Biochemist: An enzyme surface mixes greasy and polar groups, and any polar group a binder buries needs a partner to replace water. How does a minibinder manage that on Streptomyces D-alanyl-D-alanine dipeptidase?

The target is: MCAAHKGFPDGAVTRDHHAMTEIVLMSDARVAAIPVTECGEPLVDVRRHGGLLVDDRQEDAAGAFAYVRAGLLERLLKAQASLPDGLRLLFVEGYRPLSLQRSYFEEHMRELRALYPDWSAGRIHAAASRYVSPPSVAPHSAGAAVDLTLADADGRELDMGTRLDADPEDSDGACYTHAANIGARARAHRETLGSALTAAGLVNYPTEWWHWSFGDRYWALVTGAPAALYGPQEGPAPEGLVSDGLDVRGGSTDA

The starting binder is: MSVEIKNAILFVKEYENFLMIEFEYDGIPGSKYLMEKEDLEGDDGDSYKELIREFAKLVLEYLEKEPYEGDDLQEMQKEYIEALKKALEKL

Modelled complex:
């Protein structure tokens, strides 16, 4: 599998029989270094525009979780249309307001400064990025990332091998997209999800089978695009978000 | 399992079908490196240090051939490379 995900530099370390695939973390400084040429697409509420099933487990008070960039919604609908009959995308989380992301990041930095008072500000920032995406690069705060799973025609969530948001230690690595320690049906479901999303132009974050993005800094780094299309958004006032009355407020933490 | 040499820690986490190699220098994480078990030879009958040495060589080779862009990023990369070189010298 990792060969299909090796969108990083051609001729990486994959010479002979010791092929090694680099998984660039969201906290990597190379992600932050990607410039943004913001295209200006609005955030739209997928509940009002689409044929996507939306799960409310990540619902925030303002409903921001259900928003994505308009171009991302278009791609998700394309992916939905390409799924085999009887299968549906199940949308779980999209947009996280930048103000919320910033507050989580700042809180974590305060905790680290208390533990390591002699560390420089730059070192504190780098360490905090291990646990919380910095606001400038958080793909959910750009409206560019989604946490997704699959459902059947009745809306029942399919077995994907782990719950969404599983971590590597508790799942024995099964949360990694290409893990083999999941049932054959779950493996097939992940392949179905991934094929549809990849064909629609999204990239996977390989440590999280559920996390997919398009147009953000991570996507640009992985695909070799010279710039991201989508940068972090504060979330405009409700009447200014989308001409069709969509609303954007609050969000959840990106793990 | 992990090996710490000065301020560098290289973790090798084993999963059913792959190894995940994680590098950390002075508390700052680098990328994760995935290696399929089908690409490995033999048992780990040798010490865990030998496995970590081979992975550190692969990471070093990768970092030396893929320069980061920008002065700050190049400085970070140089620190990672130096730490790995020192670790390899001790093993």

Structural biologist: Every structure and outcome here is computed, with no binding measurements involved. Each design mutates the baseline, the best binder so far.

Biochemist: What about phenylalanine in place of Asn17?

Structural biologist: This loop residue has no assignable partner, since the starting binder cannot be placed reliably. The mutation is predicted to be deleterious. Placement stays uncertain, leaving the cause unknown.

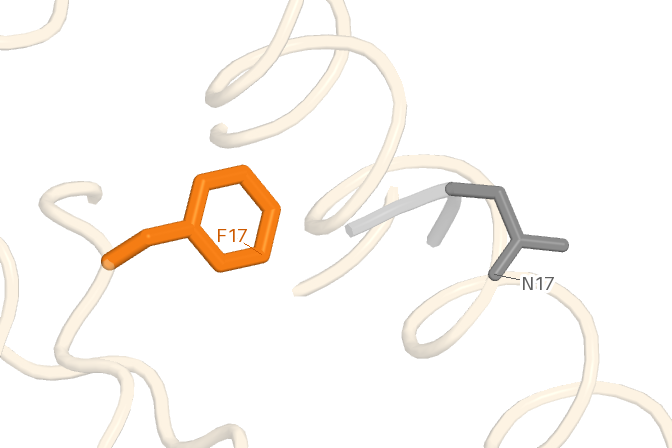
Phenylalanine in place of Asn17, with no target residue near enough to draw; close-ups show old side chains gray, new ones orange and target residues blue. Each close-up shows one of several predicted models, with close polar atoms joined by dashes; the text counts only contacts that most of the models share.

Biochemist: Isoleucine in place of Lys32, with histidine in place of Tyr62?

Structural biologist: These sit in strand 4 and helix 1, without defined contacts. The pair is predicted to be deleterious, again with no trustworthy interface to interpret.

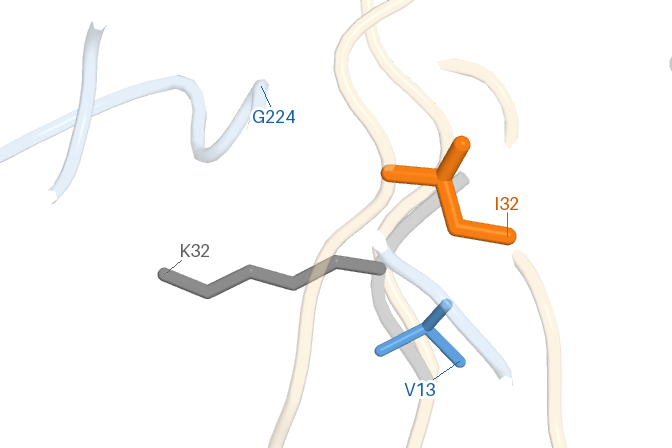
Isoleucine in place of Lys32, with target Val13 and Gly224.

Biochemist: Aspartate in place of Glu16?

Structural biologist: This loop residue's partners are also unknown. Shortening it is predicted to be neutral, and the starting binder remains the baseline.

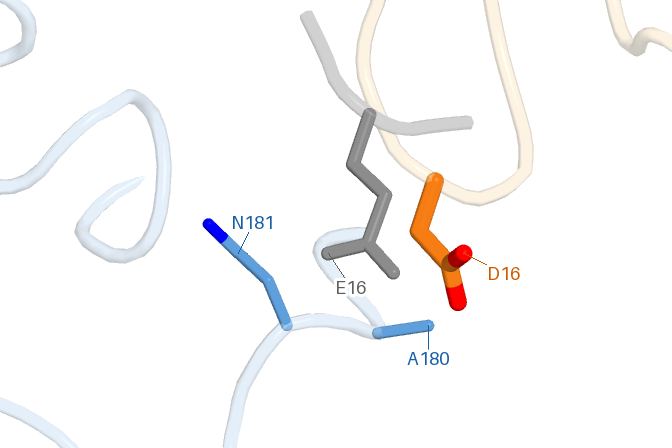
Aspartate in place of Glu16, with target Ala180 and Asn181.

Biochemist: Tyrosine in place of Ile5?

Structural biologist: Ile5 lies in strand 1, with no established partner. The mutation is predicted to be strongly beneficial and is kept. The binder now adopts a defined position, yet Tyr5 makes no consistent target contact, so it may act through the binder's fold.

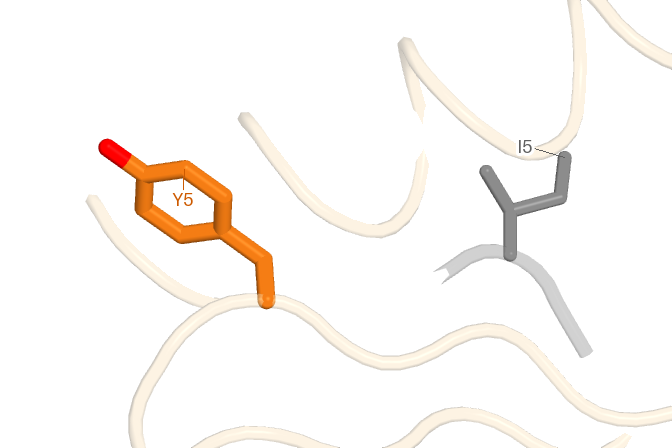
Tyrosine in place of Ile5, with no target residue near enough to draw.

Biochemist: Serine in place of Glu16, with leucine in place of Ala56?

Structural biologist: Glu16 sits near the like charge of target Asp172; Ala56, in helix 1, is off the interface. The design is predicted to be neutral and is dropped, although Ser16 hydrogen-bonds to Asp172 through both backbone and side chain.

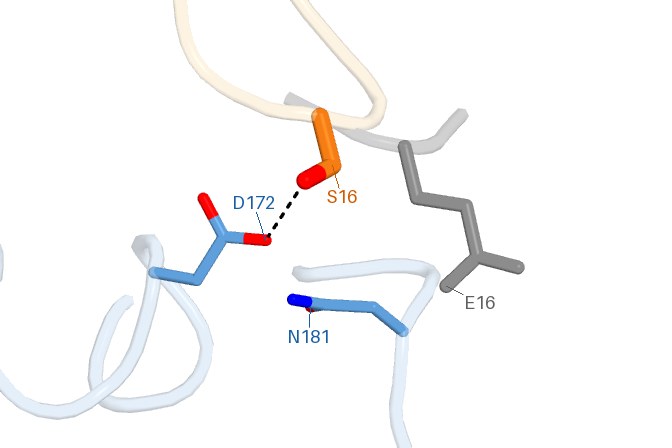
Serine in place of Glu16, with target Asp172 and Asn181.

Biochemist: Threonine in place of Ser31, with alanine in place of Lys32?

Structural biologist: In strand 4, Ser31 only grazes the target around Glu22 and Ile23. Lys32 pairs backbones with target Ile23, rests on Leu25 and hydrogen-bonds to Tyr176. The combination is predicted to be beneficial and becomes the baseline. Thr31 hydrogen-bonds to target Glu22 and the Ile23 backbone, while Ala32 retains only the backbone pairing. Threonine's preference for strands may help, though neither mutation is isolated.

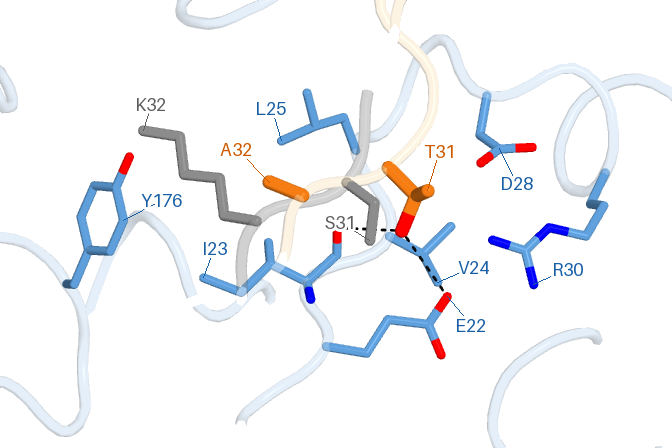
Threonine in place of Ser31 and alanine in place of Lys32, with target residues including Glu22, Ile23, Leu25 and Tyr176.

Biochemist: Serine in place of Glu16 again, with glutamine in place of Gly30?

Structural biologist: Glu16 bonds through its backbone to target Asp172, and Gly30 pairs backbones with target Leu25. This design is predicted to be beneficial, and both mutations carry forward. Ser16 trades likely repulsion for another hydrogen bond. Gln30 keeps the pairing, leans on target Asp28 and bonds to the Ala29 backbone. Serine's earlier neutral showing points toward glutamine, without proving it responsible.

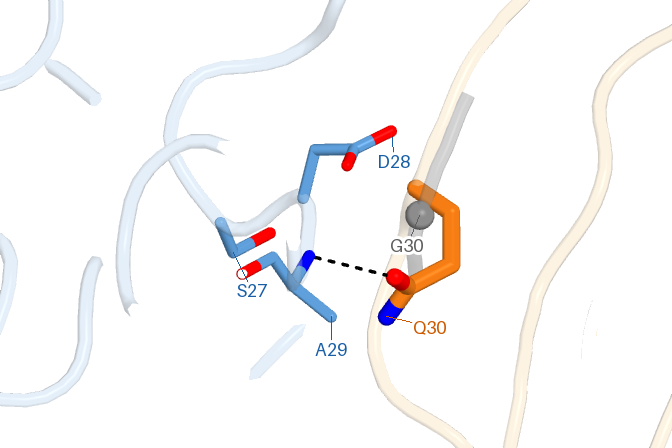
Glutamine in place of Gly30, with target Ser27, Asp28 and Ala29.

Biochemist: Histidine in place of Tyr62, with phenylalanine in place of Tyr80?

Structural biologist: Tyr62 lies against target His17 and Met20; Tyr80, in helix 2, has no lasting target contact. The pair is predicted to be neutral, so the baseline stands. His62 meets target Val13 and Met20, perhaps preserving enough ring packing.

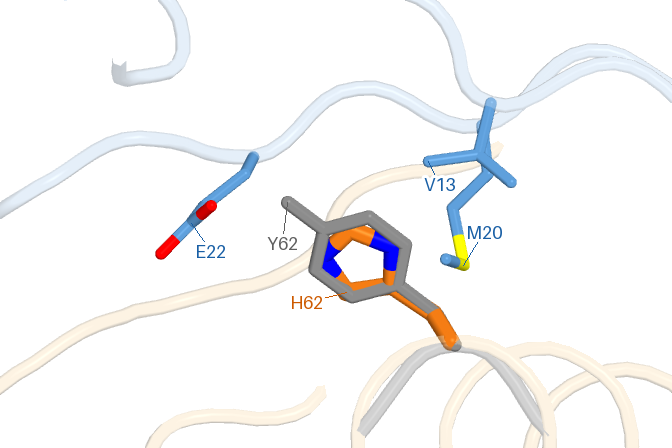
Histidine in place of Tyr62, with target Val13, Met20 and Glu22.

Biochemist: Threonine in place of Tyr33, with valine in place of Leu34?

Structural biologist: Tyr33 covers target Met20 and Glu22, hydrogen-bonding to the latter. Leu34 pairs backbones with target Thr21 and touches Tyr176. Together the mutations are predicted to be strongly deleterious. The binder shifts: Thr33 still reaches Met20, but Val34 loses the pairing and only brushes Tyr176. Both replacements suit strands, but may be too small here.

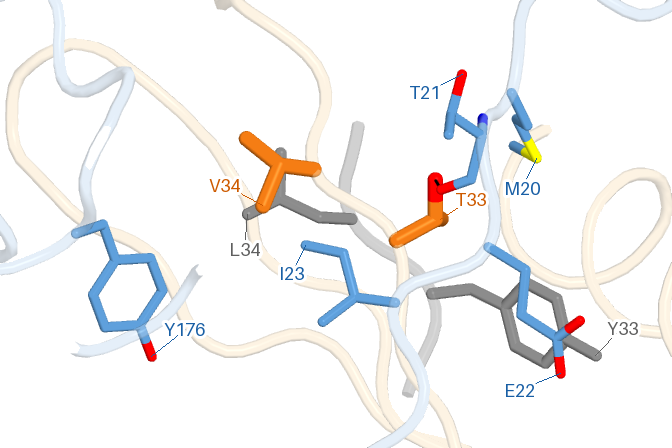
Threonine in place of Tyr33 and valine in place of Leu34, with target Met20 through Ile23 and Tyr176.

Biochemist: Serine in place of Asn17, with leucine in place of Tyr33?

Structural biologist: Asn17 skims target Asn181, while Tyr33 spans target Met20 and Glu22. The design is predicted to be strongly deleterious. Ser17 stays peripheral, and Leu33 touches Glu22 but loses the hydrogen bond and Met20. The missing ring is a plausible cause.

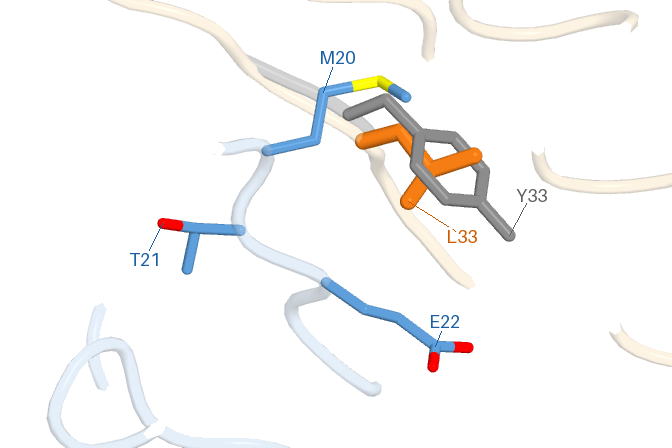
Leucine in place of Tyr33, with target Met20, Thr21 and Glu22.

Biochemist: Threonine in place of Ala32, with histidine in place of Tyr62?

Structural biologist: Ala32 pairs with target Ile23, and Tyr62 contacts target His17 and Met20. This is predicted to be strongly deleterious. Thr32 keeps the pairing, but the binder moves, losing packing against target Leu25, Ser27 and Tyr176, and His62 hardly reaches the target. Since histidine is tolerated in another design, crowding by branched threonine may contribute.

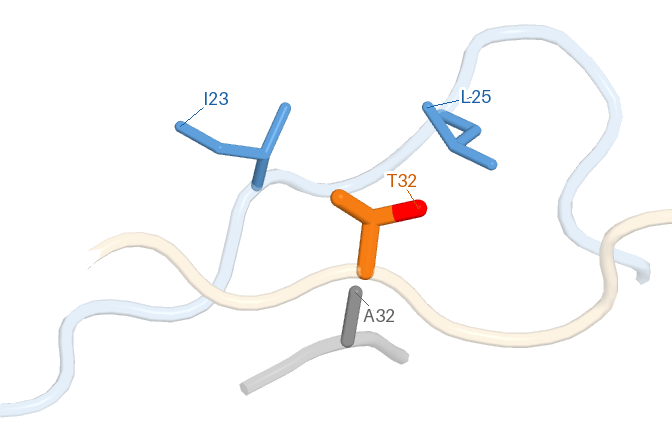
Threonine in place of Ala32, with target Ile23 and Leu25.

Biochemist: Histidine in place of Phe11, with alanine in place of Leu58?

Structural biologist: Phe11, in strand 2, grazes target Arg130; Leu58, in helix 1, grazes target Met20. The pair is predicted to be strongly deleterious. His11 has no stable partner, Ala58 meets target His17, and the displaced binder loses its pairing with target Leu25. The original hydrophobic residues may support the binder's core.

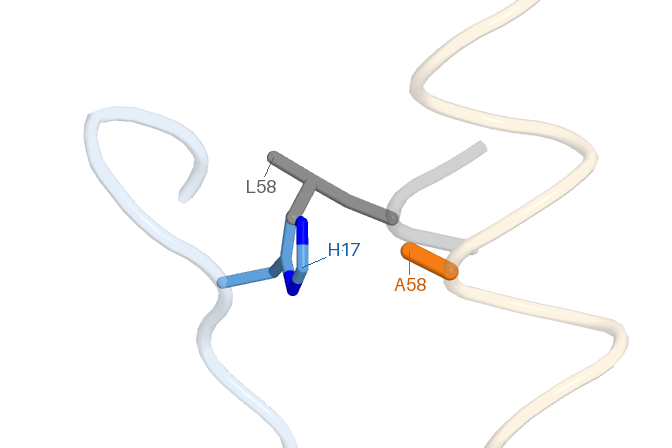
Alanine in place of Leu58, with target His17.

Biochemist: Methionine in place of Phe18, with glutamate in place of Asp39?

Structural biologist: Phe18, in strand 3, rests on target Gly173, and loop residue Asp39 on target Ala19. These mutations are predicted to be strongly deleterious. Both contacts persist and Met18 adds target Ala179, but binder Thr31 loses its hydrogen bonds, suggesting a disturbance that spreads.

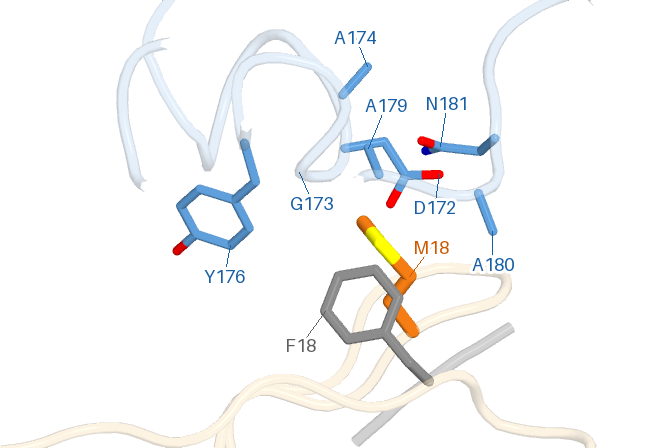
Methionine in place of Phe18, with target residues including Gly173, Tyr176 and Ala179.

Biochemist: Phenylalanine in place of Tyr33?

Structural biologist: That removes the hydroxyl bonded to target Glu22, and is predicted to be neutral; the baseline is unchanged. Phe33 still covers target Met20 and Glu22, so the ring seems to matter more than the hydrogen bond.

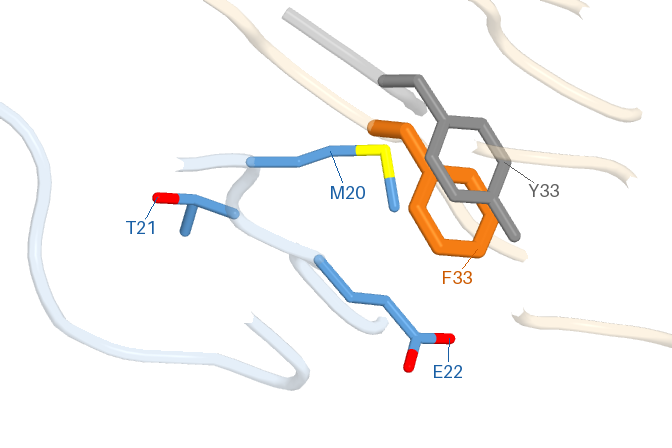
Phenylalanine in place of Tyr33, with target Met20, Thr21 and Glu22.

Biochemist: And methionine in place of Phe18 alone?

Structural biologist: Replacing the ring over target Gly173 is predicted to be strongly deleterious by itself. Met18 again reaches Gly173 and Ala179, but the binder shifts, and its Thr31 and Tyr33 lose their hydrogen bonds. A rigid, flat ring probably seats better against glycine than a flexible chain does.

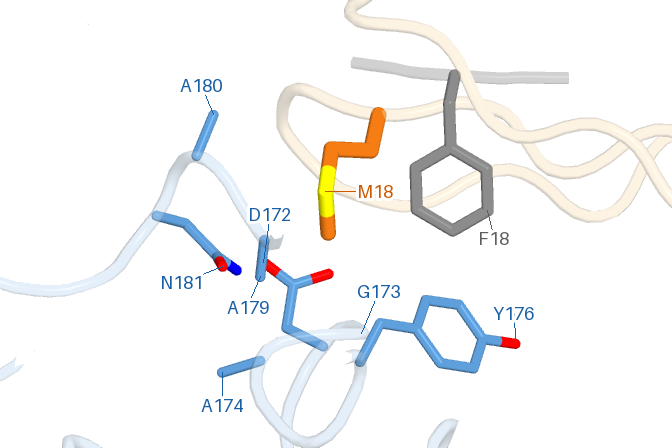
Methionine in place of Phe18, with target residues including Asp172, Gly173 and Ala179.

Biochemist: Valine in place of Leu34, with histidine in place of Tyr62?

Structural biologist: Leu34 engages target Thr21 and Tyr176; Tyr62 engages target His17 and Met20. The combination is predicted to be strongly deleterious. Val34 keeps its backbone pairing but exchanges Tyr176 for packing against target Phe8, Thr21 and Ile23, while His62 disengages. Both valine designs weaken this position's Tyr176 contact, suggesting leucine's reach matters, though neither isolates it.

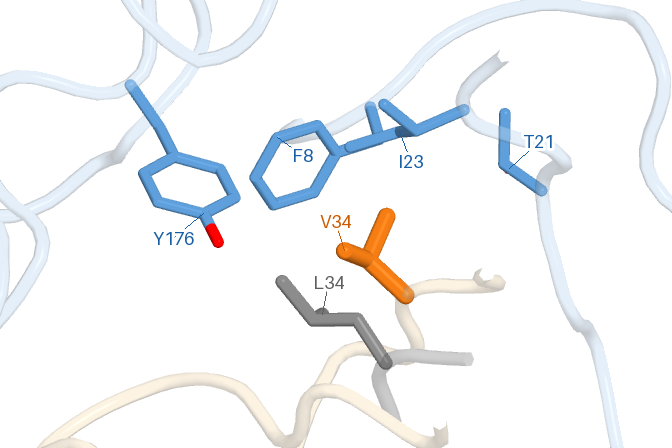
Valine in place of Leu34, with target Phe8, Thr21, Ile23 and Tyr176.

Biochemist: Alanine in place of Val59?

Structural biologist: Val59, in helix 1, presses against target Met20. Trimming it is predicted to be neutral and is not adopted. Ala59 scarcely reaches Met20, but other binder residues surround that methionine and may suffice.

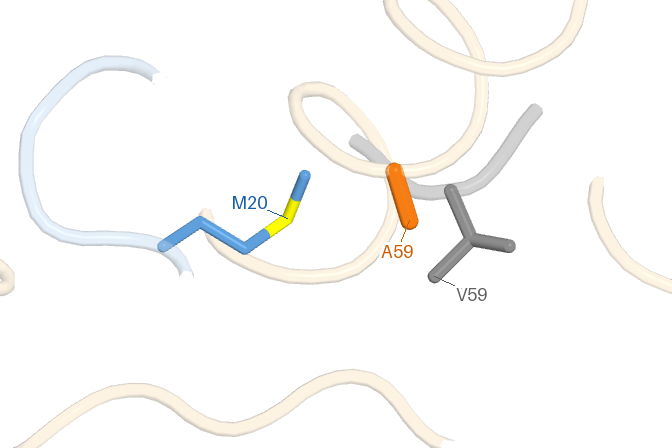
Alanine in place of Val59, with target Met20.

Biochemist: Which design is best overall?

Structural biologist: The one carrying Tyr5, Ser16, Gln30, Thr31 and Ala32. It is predicted to be far better than the start, with a confidently modelled interface.

Its sequence is: MSVEYKNAILFVKEYSNFLMIEFEYDGIPQTAYLMEKEDLEGDDGDSYKELIREFAKLVLEYLEKEPYEGDDLQEMQKEYIEALKKALEKL

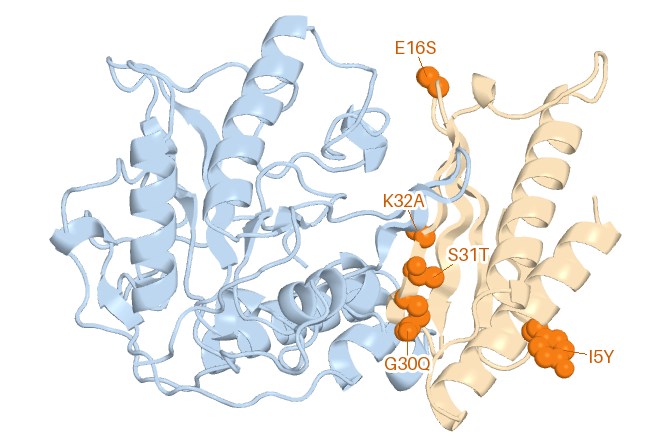
The final complex, with the target pale blue, the binder pale orange and side chains differing from the start as orange spheres.

Biochemist: So what does this target want from a binder?

Structural biologist: The predictions favor a strand whose positions 30, 32 and 34 pair backbones with target Leu25, Ile23 and Thr21. Along it, they favor hydrogen-bonding Gln30 and Thr31, small Ala32, an aromatic at 33 over target Met20, and Leu34 reaching target Tyr176, although most of that evidence comes from paired mutations.

Elsewhere, they favor Phe18 against target Gly173, uncharged serine at 16 beside target Asp172, and Tyr5 away from the interface. The binder's Tyr33 hydroxyl and Val59 bulk each look dispensable. The predictions argue against methionine at 18 and, less certainly, against branching at 32, losing the ring at 33, shortening Leu34, or replacing hydrophobic Phe11 and Leu58 together.